Client: My target is the phage gp6-like head-tail connector protein from Bacillales: MTQLNKLKLMLDIAADDASEDTGLTLLLDDAESDILIWTNRRVLPSALESAQRQVAVIRYNKQGVEGQTSHSEGGISRSFDDLPTGLQNVILGQRLAKLVGYAST

My starting design is an 86-residue minibinder: SLSLLRGAARLKSGEVFPFPRIINEDDKEKRMALLEDIANLVIAEVNARLRKEGRKPAKYIIINMIIIDLDTGKIETATVEFDLNQ

This is the structural model for those sequences.
Amino acid sequence: MTQLNKLKLMLDIAADDASEDTGLTLLLDDAESDILIWTNRRVLPSALESAQRQVAVIRYNKQGVEGQTSHSEGGISRSFDDLPTGLQNVILGQRLAKLVGYAST
Amino acid sequence: SLSLLRGAARLKSGEVFPFPRIINEDDKEKRMALLEDIANLVIAEVNARLRKEGRKPAKYIIINMIIIDLDTGKIETATVEFDLNQ
Repeated sequence: MTQLNKLKLMLDIAADDASEDTGLTLLLDDAESDILIWTNRRVLPSALESAQRQVAVIRYNKQGVEGQTSHSEGGISRSFDDLPTGLQNVILGQRLAKLVGYAST
Repeated sequence: SLSLLRGAARLKSGEVFPFPRIINEDDKEKRMALLEDIANLVIAEVNARLRKEGRKPAKYIIINMIIIDLDTGKIETATVEFDLNQ
């Protein structure tokens, strides 16, 4: 039902295991913020709730790889272009047009 | 008060899809949101037409609007951009 509980299911984390809840909530919030920017939206449509979780999973898995690599990076890339092409297409399919010019006399 | 909206959606091919509307929203914030709502509906209509013609949906559409207040004659212009390349 909740996005957090759905994300935990995707990551094989038991519903009653709250040890990562704060970090997972942050990943979901950051994913939502990025998707809103990429789609020119103020509110996440229900059609993008799966995309939000998929972005969170990708970033969660990169945190683990970052901790195991031999080089230190300043952070995990949050660029839209680094997402799988299928996920990119889902997100762009929900992008809105943006007012870029306005004048009145 | 009532305003006449004369809009045109332009594809990168040069194709132009005119769309007239009558609008009646005096609150400035709601009025600007209405212009974006109209643009997004027009984009959906254009892409539906392209699909019926067996064509790929447009990745770029620019929409120009001229809005004339029918009481005062005051003119507004708006440009709305639909861009899937970012």

How does it sit?

Consultant: The structures and the effects on binding are all computed, not measured. The binder's fourth strand pairs backbone to backbone with the target's C-terminal strand, Lys98 to Ser104, and its contacts extend to Arg95 and Thr105 on either side. From the binder's first helix, Met32, Glu36 and Asn40 meet target Leu96, Ala97, Leu99 and Tyr102.

Client: Binder Thr77, in the fourth strand, pairs with the backbone of target Ala103. Does T77V make the binder less effective?

Consultant: No, it is predicted to be about equally effective. Valine keeps the pairing and adds side-chain contact with Ala103. Both residues are beta-branched and suit a strand, which may make them interchangeable here.

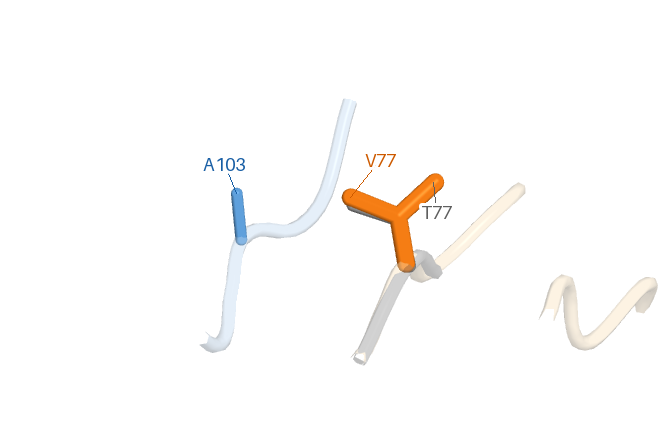
T77V beside target Ala103, with the old side chain gray, the new one orange and the target's residues blue. Each close-up shows one of several predicted models, with close polar atoms joined by dashes; the description keeps to bonds found in a majority of the models.

Client: Gln86, the binder's last residue, only grazes target Phe80 and Arg95. Would you keep Q86D or drop it?

Consultant: Either way; predicted binding hardly shifts, so the start remains the running best. Aspartate forms a salt bridge with Arg95, but an ion pair at a probably mobile chain end may be worth little.

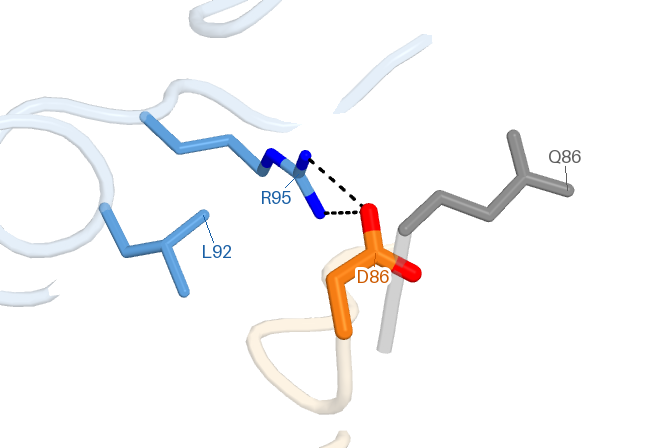
Q86D with target Leu92 and Arg95.

Client: Binder Phe82, in the fourth strand, rests against target Ala97. How does F82M affect affinity?

Consultant: Predicted affinity decreases. Methionine still reaches Ala97, so the contacts don't explain the loss. Perhaps a rigid ring supports this end of the strand better than a flexible chain.

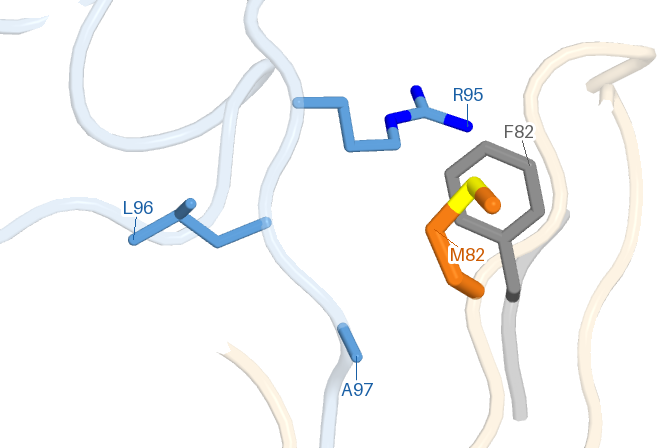
F82M with target Arg95, Leu96 and Ala97.

Client: Glu36, in the binder's first helix, lies against target Leu99 and hydrogen-bonds to its backbone. Does E36D weaken the binder?

Consultant: Yes, the prediction is far worse, and no reliable bound arrangement emerges. Aspartate has the same charge but is one carbon shorter, so I infer that reaching the Leu99 backbone matters.

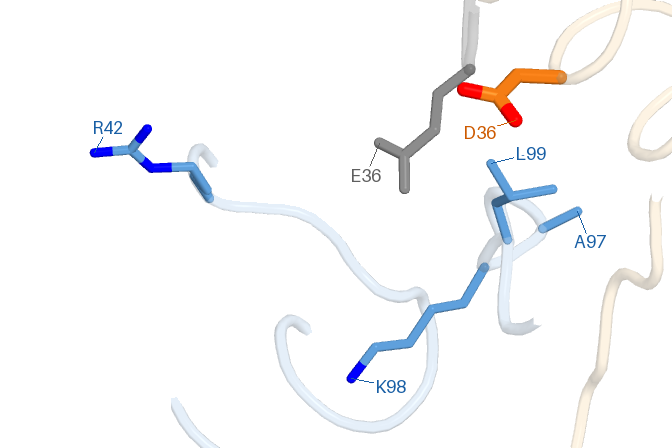
E36D with target Arg42, Ala97, Lys98 and Leu99.

Client: Asn85, in the binder's tail, brushes target Arg95. Is N85Q one to keep?

Consultant: It makes little predicted difference, and Asn85 stays. The variant gains a hydrogen bond to Arg95, but through its own backbone, so the longer side chain seems to offer little.

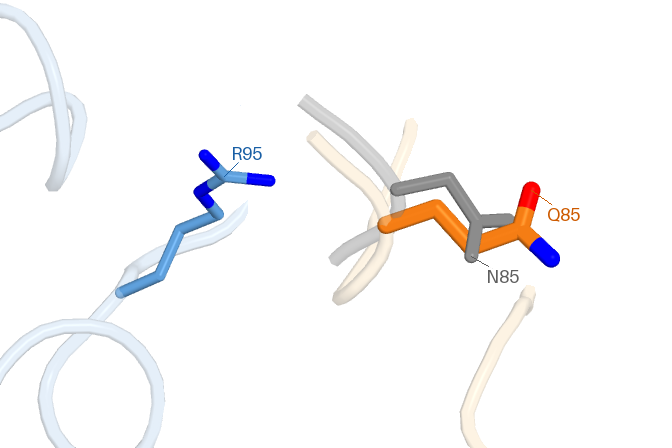
N85Q beside target Arg95.

Client: In the first helix, binder Met32 sits against target Leu99 and Tyr102, while Ala33 has no consistent contact. Evaluate M32K/A33L.

Consultant: Predicted affinity increases, and this becomes the running best. Lys32 keeps both contacts, plausibly through its long hydrocarbon stem, and Leu33 reaches target Arg42. Binder Leu35 also meets Tyr102, and binder Asp37 forms a salt bridge with Arg42. The helix may be seated more fully, though neither mutation can be credited alone.

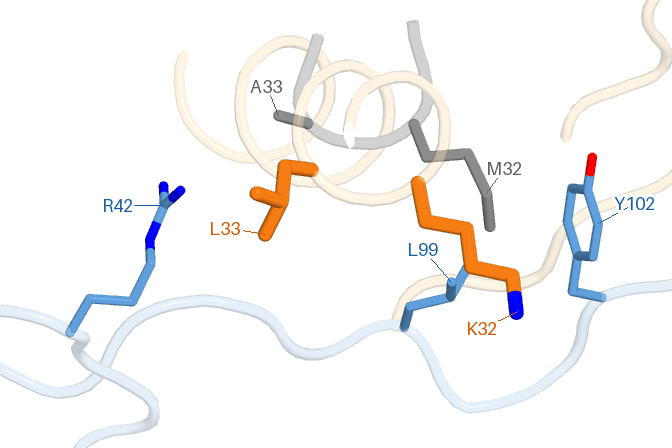
M32K/A33L with target Arg42, Leu99 and Tyr102.

Client: On that background, binder Thr77 still pairs with target Ala103. Does T77V impair binding here?

Consultant: No, the two are modelled as about equal, so threonine stays. Valine touches Ala103 and Thr105, and binder Arg31 gains a hydrogen bond to Tyr102, while binder Glu76 loses contact with Ser104. The backbone pairing survives, and is probably what counts.

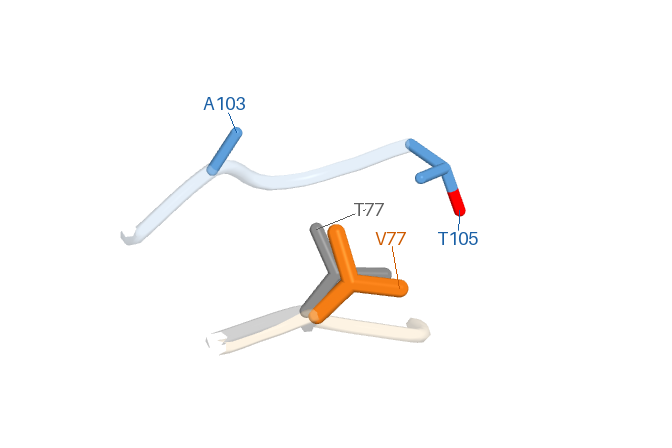
T77V with target Ala103 and Thr105.

Client: In the fourth strand, binder Glu76 hydrogen-bonds to target Tyr102 and lies against it and Ser104. Binder Ala78 skims Leu99, Gly101 and Tyr102. Keep E76K/A78S or drop it?

Consultant: Drop it; predicted binding suffers badly, with no trustworthy placement on the target. Reversing the charge could break the bond to Tyr102, and serine could put a hydroxyl in a largely nonpolar spot. Either or both may be responsible.

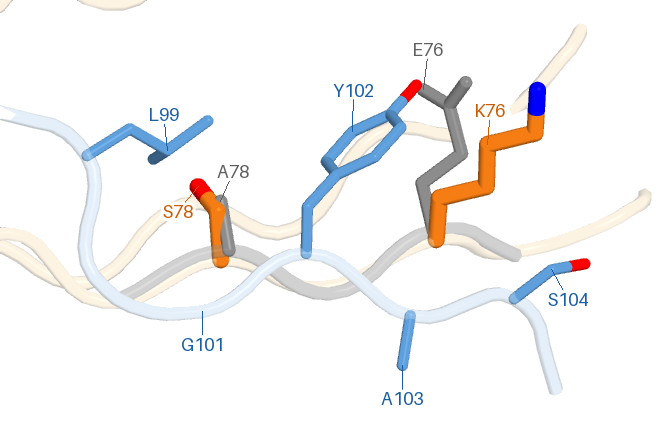
E76K/A78S with target Leu99 and Gly101 through Ser104.

Client: Binder Leu33 contacts target Arg42, and Glu36 holds on to target Leu99. What does L33I/E36R do to affinity?

Consultant: It is predicted to fall. Ile33 scarcely reaches Arg42. Arg36 gives up Leu99, bonds to the backbone of the target's Asn40, and brings its positive charge close to Arg42. Binder Val80 also loses contact with target Lys98. Repulsion and the lost Leu99 bond are plausible causes, consistent with E36D, but the isoleucine may contribute.

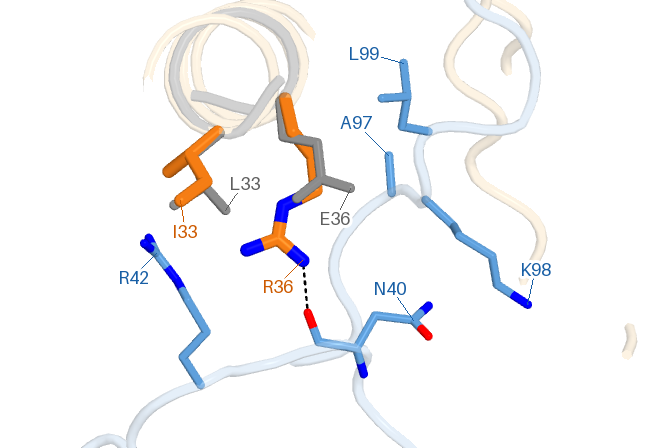
L33I/E36R with target Asn40, Arg42 and Ala97 through Leu99.

Client: In the running best, binder Gln86 leans on target Phe80. Does Q86Y make the binder less effective?

Consultant: No, it is expected to do about as well, and isn't adopted. Tyrosine lies against target Leu92 and Arg95 instead. As with aspartate, the terminus finds other partners without apparent benefit.

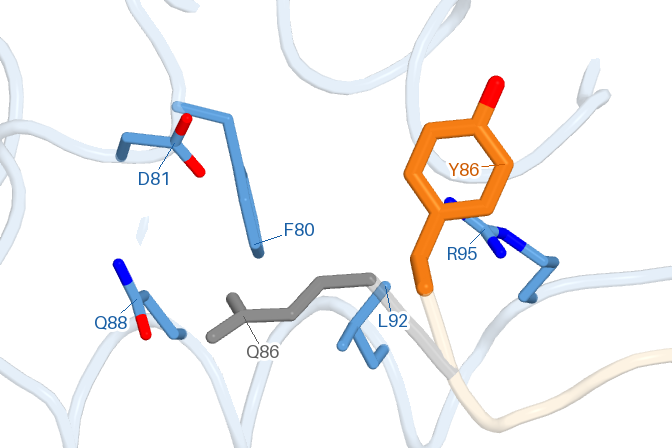
Q86Y with target Phe80, Asp81, Gln88, Leu92 and Arg95.

Client: Binder Leu84, just past the fourth strand, rests on target Arg95. Would you keep L84Q?

Consultant: Keep it; predicted binding improves, making this the running best. Glutamine nestles against target Leu92 and Gly93 and hydrogen-bonds to the backbone of Gly93 and Arg95. Its amide probably satisfies exposed backbone groups where the target's helix ends, which leucine cannot do. Binder Glu36 also gains contact with Lys98, while Leu33 lets go of Arg42 and Gln86 loosens from target Phe80.

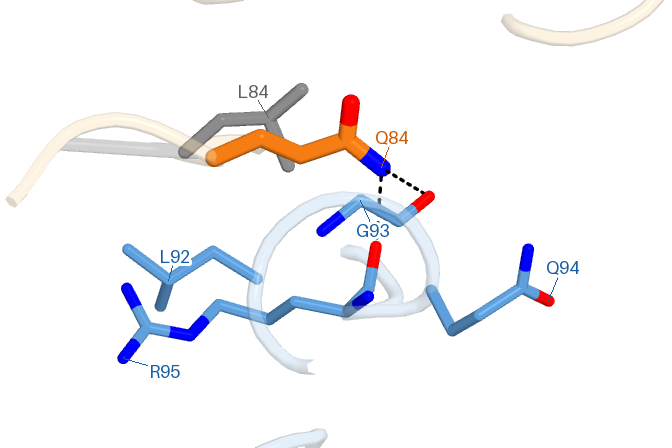
L84Q with target Leu92, Gly93, Gln94 and Arg95.

Client: Binder Thr79, in the fourth strand, pairs with the backbone of target Val100 and Gly101 and touches the Val100 side chain. Evaluate T79V.

Consultant: There is no discernible effect on predicted affinity, so Thr79 stays. Valine has nearly the same shape and makes the same contacts, suggesting the hydroxyl is dispensable.

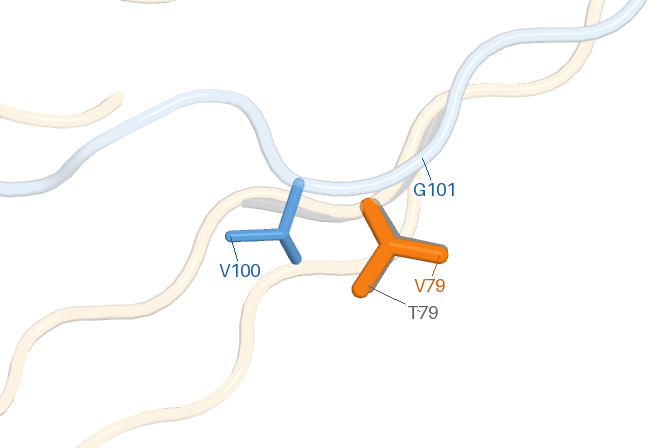
T79V with target Val100 and Gly101.

Client: Lys28, in the binder's first helix, has no lasting contact with the target. Does K28L hurt binding?

Consultant: No, the prediction is about level, and the running best stands. Leucine reaches target Tyr102, but binder Lys32, Leu35 and Glu76 already surround that ring, so another neighbour may add little.

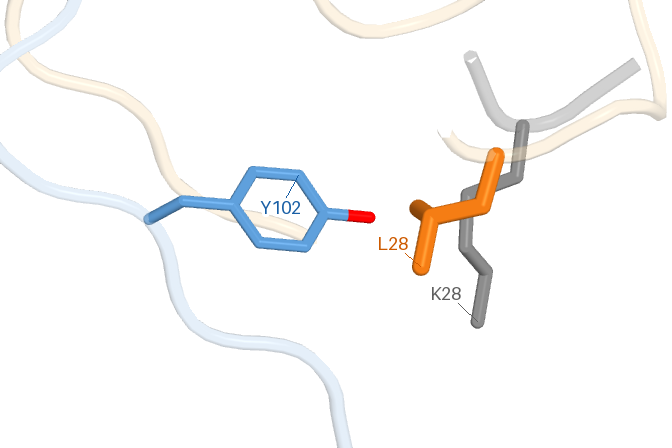
K28L beside target Tyr102.

Client: Binder Ile68, in the third strand, makes no steady contact, and Thr79 pairs with target Val100 and Gly101. Keep I68T/T79V or drop it?

Consultant: Either way; modelled binding holds steady, and neither is carried forward. Thr68 stays clear of the target and Val79 preserves the pairing, so the interface seems hardly to notice.

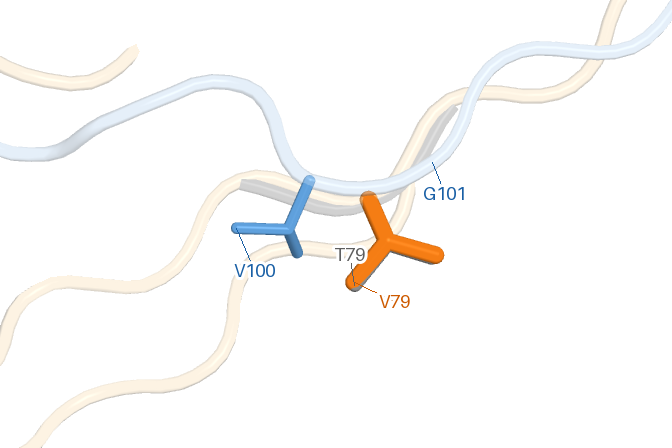
The T79V mutation of this variant, with target Val100 and Gly101.

Client: Binder Gln86 now only brushes target Phe80, Asp81, Gln88 and Leu92. What is the effect of Q86S on affinity?

Consultant: Nothing appreciable is predicted, so glutamine remains. Serine retains just a faint touch on Leu92. With aspartate, tyrosine and serine all tolerated, this position appears to bear little load.

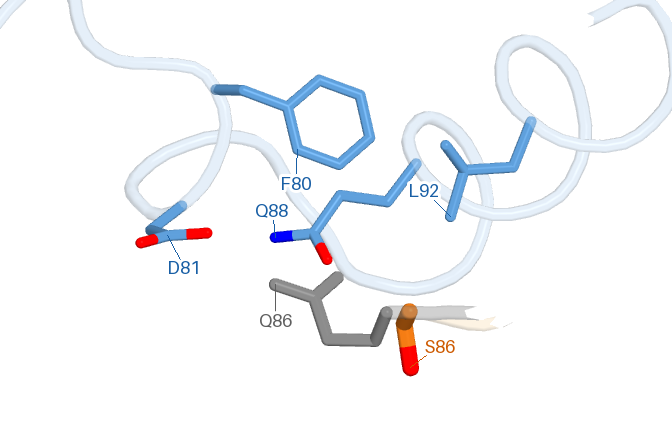
Q86S with target Phe80, Asp81, Gln88 and Leu92.

Client: Binder Gln84 sits against target Leu92 and Gly93, bonding to the backbone of Gly93 and Arg95. Does Q84W make the binder less effective?

Consultant: Yes, far less in the prediction. Tryptophan still touches Leu92, and its own backbone bonds to Arg95, but the side-chain bonds to the target's backbone are gone. Together with the leucine comparison, that suggests this site rewards a slim amide over hydrophobic bulk.

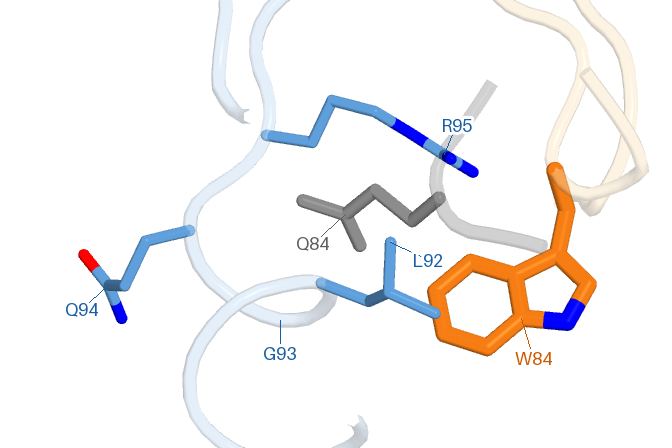
Q84W with target Leu92, Gly93, Gln94 and Arg95.

Client: Ile43, in the binder's first helix, just reaches target Ala97. Is I43V worth keeping?

Consultant: Either choice gives similar predicted binding, so Ile43 stays. The shorter valine loses that touch, which was probably marginal, while binder Glu36 picks up a hydrogen bond to the target's Asn40.

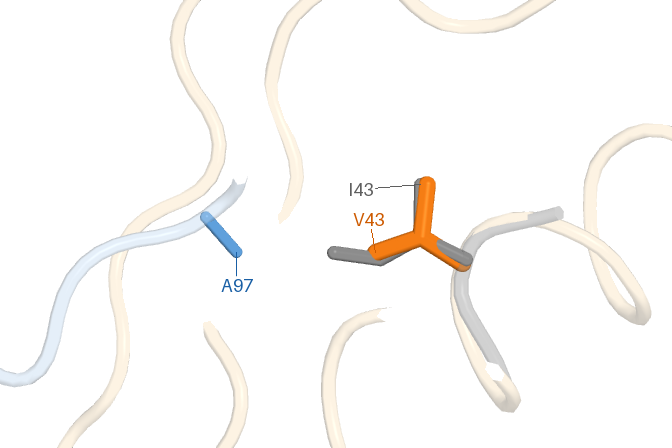
I43V near target Ala97.

Client: From the same running best, with binder Ile43 grazing target Ala97 and Thr79 paired with Val100 and Gly101, evaluate I43T/T79V.

Consultant: Computed affinity is essentially unchanged, and the running best stands. Thr43 makes no consistent contact and Val79 keeps the strand's contacts, again suggesting that position 43 is peripheral.

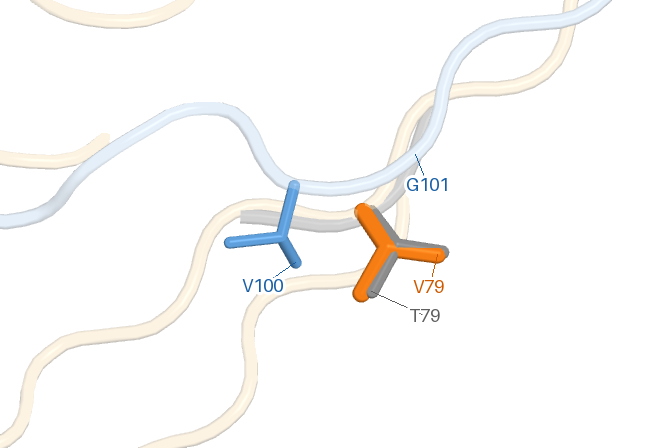
The T79V mutation of this variant, with target Val100 and Gly101.

Client: Which design is best overall?

Consultant: The one carrying M32K/A33L/L84Q, which has a confidently modelled interface and is predicted to bind far better than the start: SLSLLRGAARLKSGEVFPFPRIINEDDKEKRKLLLEDIANLVIAEVNARLRKEGRKPAKYIIINMIIIDLDTGKIETATVEFDQNQ

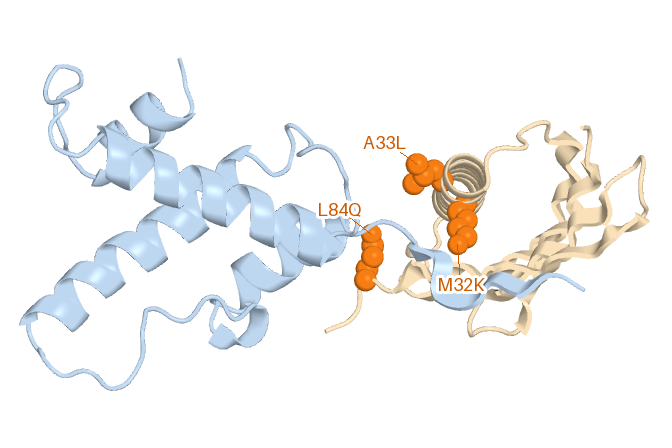
The whole final complex, with the target pale blue, the binder pale orange and the side chains that differ from the start as orange spheres.

Client: So what does this target want from a binder?

Consultant: The predictions favor a strand, binder residues 75 to 83, that pairs with the target's C-terminal backbone. Threonine or valine serves at 77 and 79. Phenylalanine is preferred to methionine at 82, over target Ala97. Glu76 beside target Tyr102 and the small Ala78 are best left alone, since changing them together to lysine and serine is heavily penalized.

On the helix, they favor glutamate at 36, long enough to reach the backbone of target Leu99. Avoid aspartate there, and be wary of arginine so close to target Arg42. Lys32 and Leu33 are favored as a pair, although Leu33's contact with Arg42 doesn't persist. Binder Leu35 on Tyr102, Asp37 on Arg42 and Asn40 on Leu96 and Ala97 complete that face, though none is varied.

At 84, they favor glutamine, whose amide can bond to the backbone of target Gly93 and Arg95, over leucine or tryptophan. Binder positions 28, 43, 68, 85 and 86 tolerate the substitutions tried, and extra contacts at the edges bring no clear predicted gain.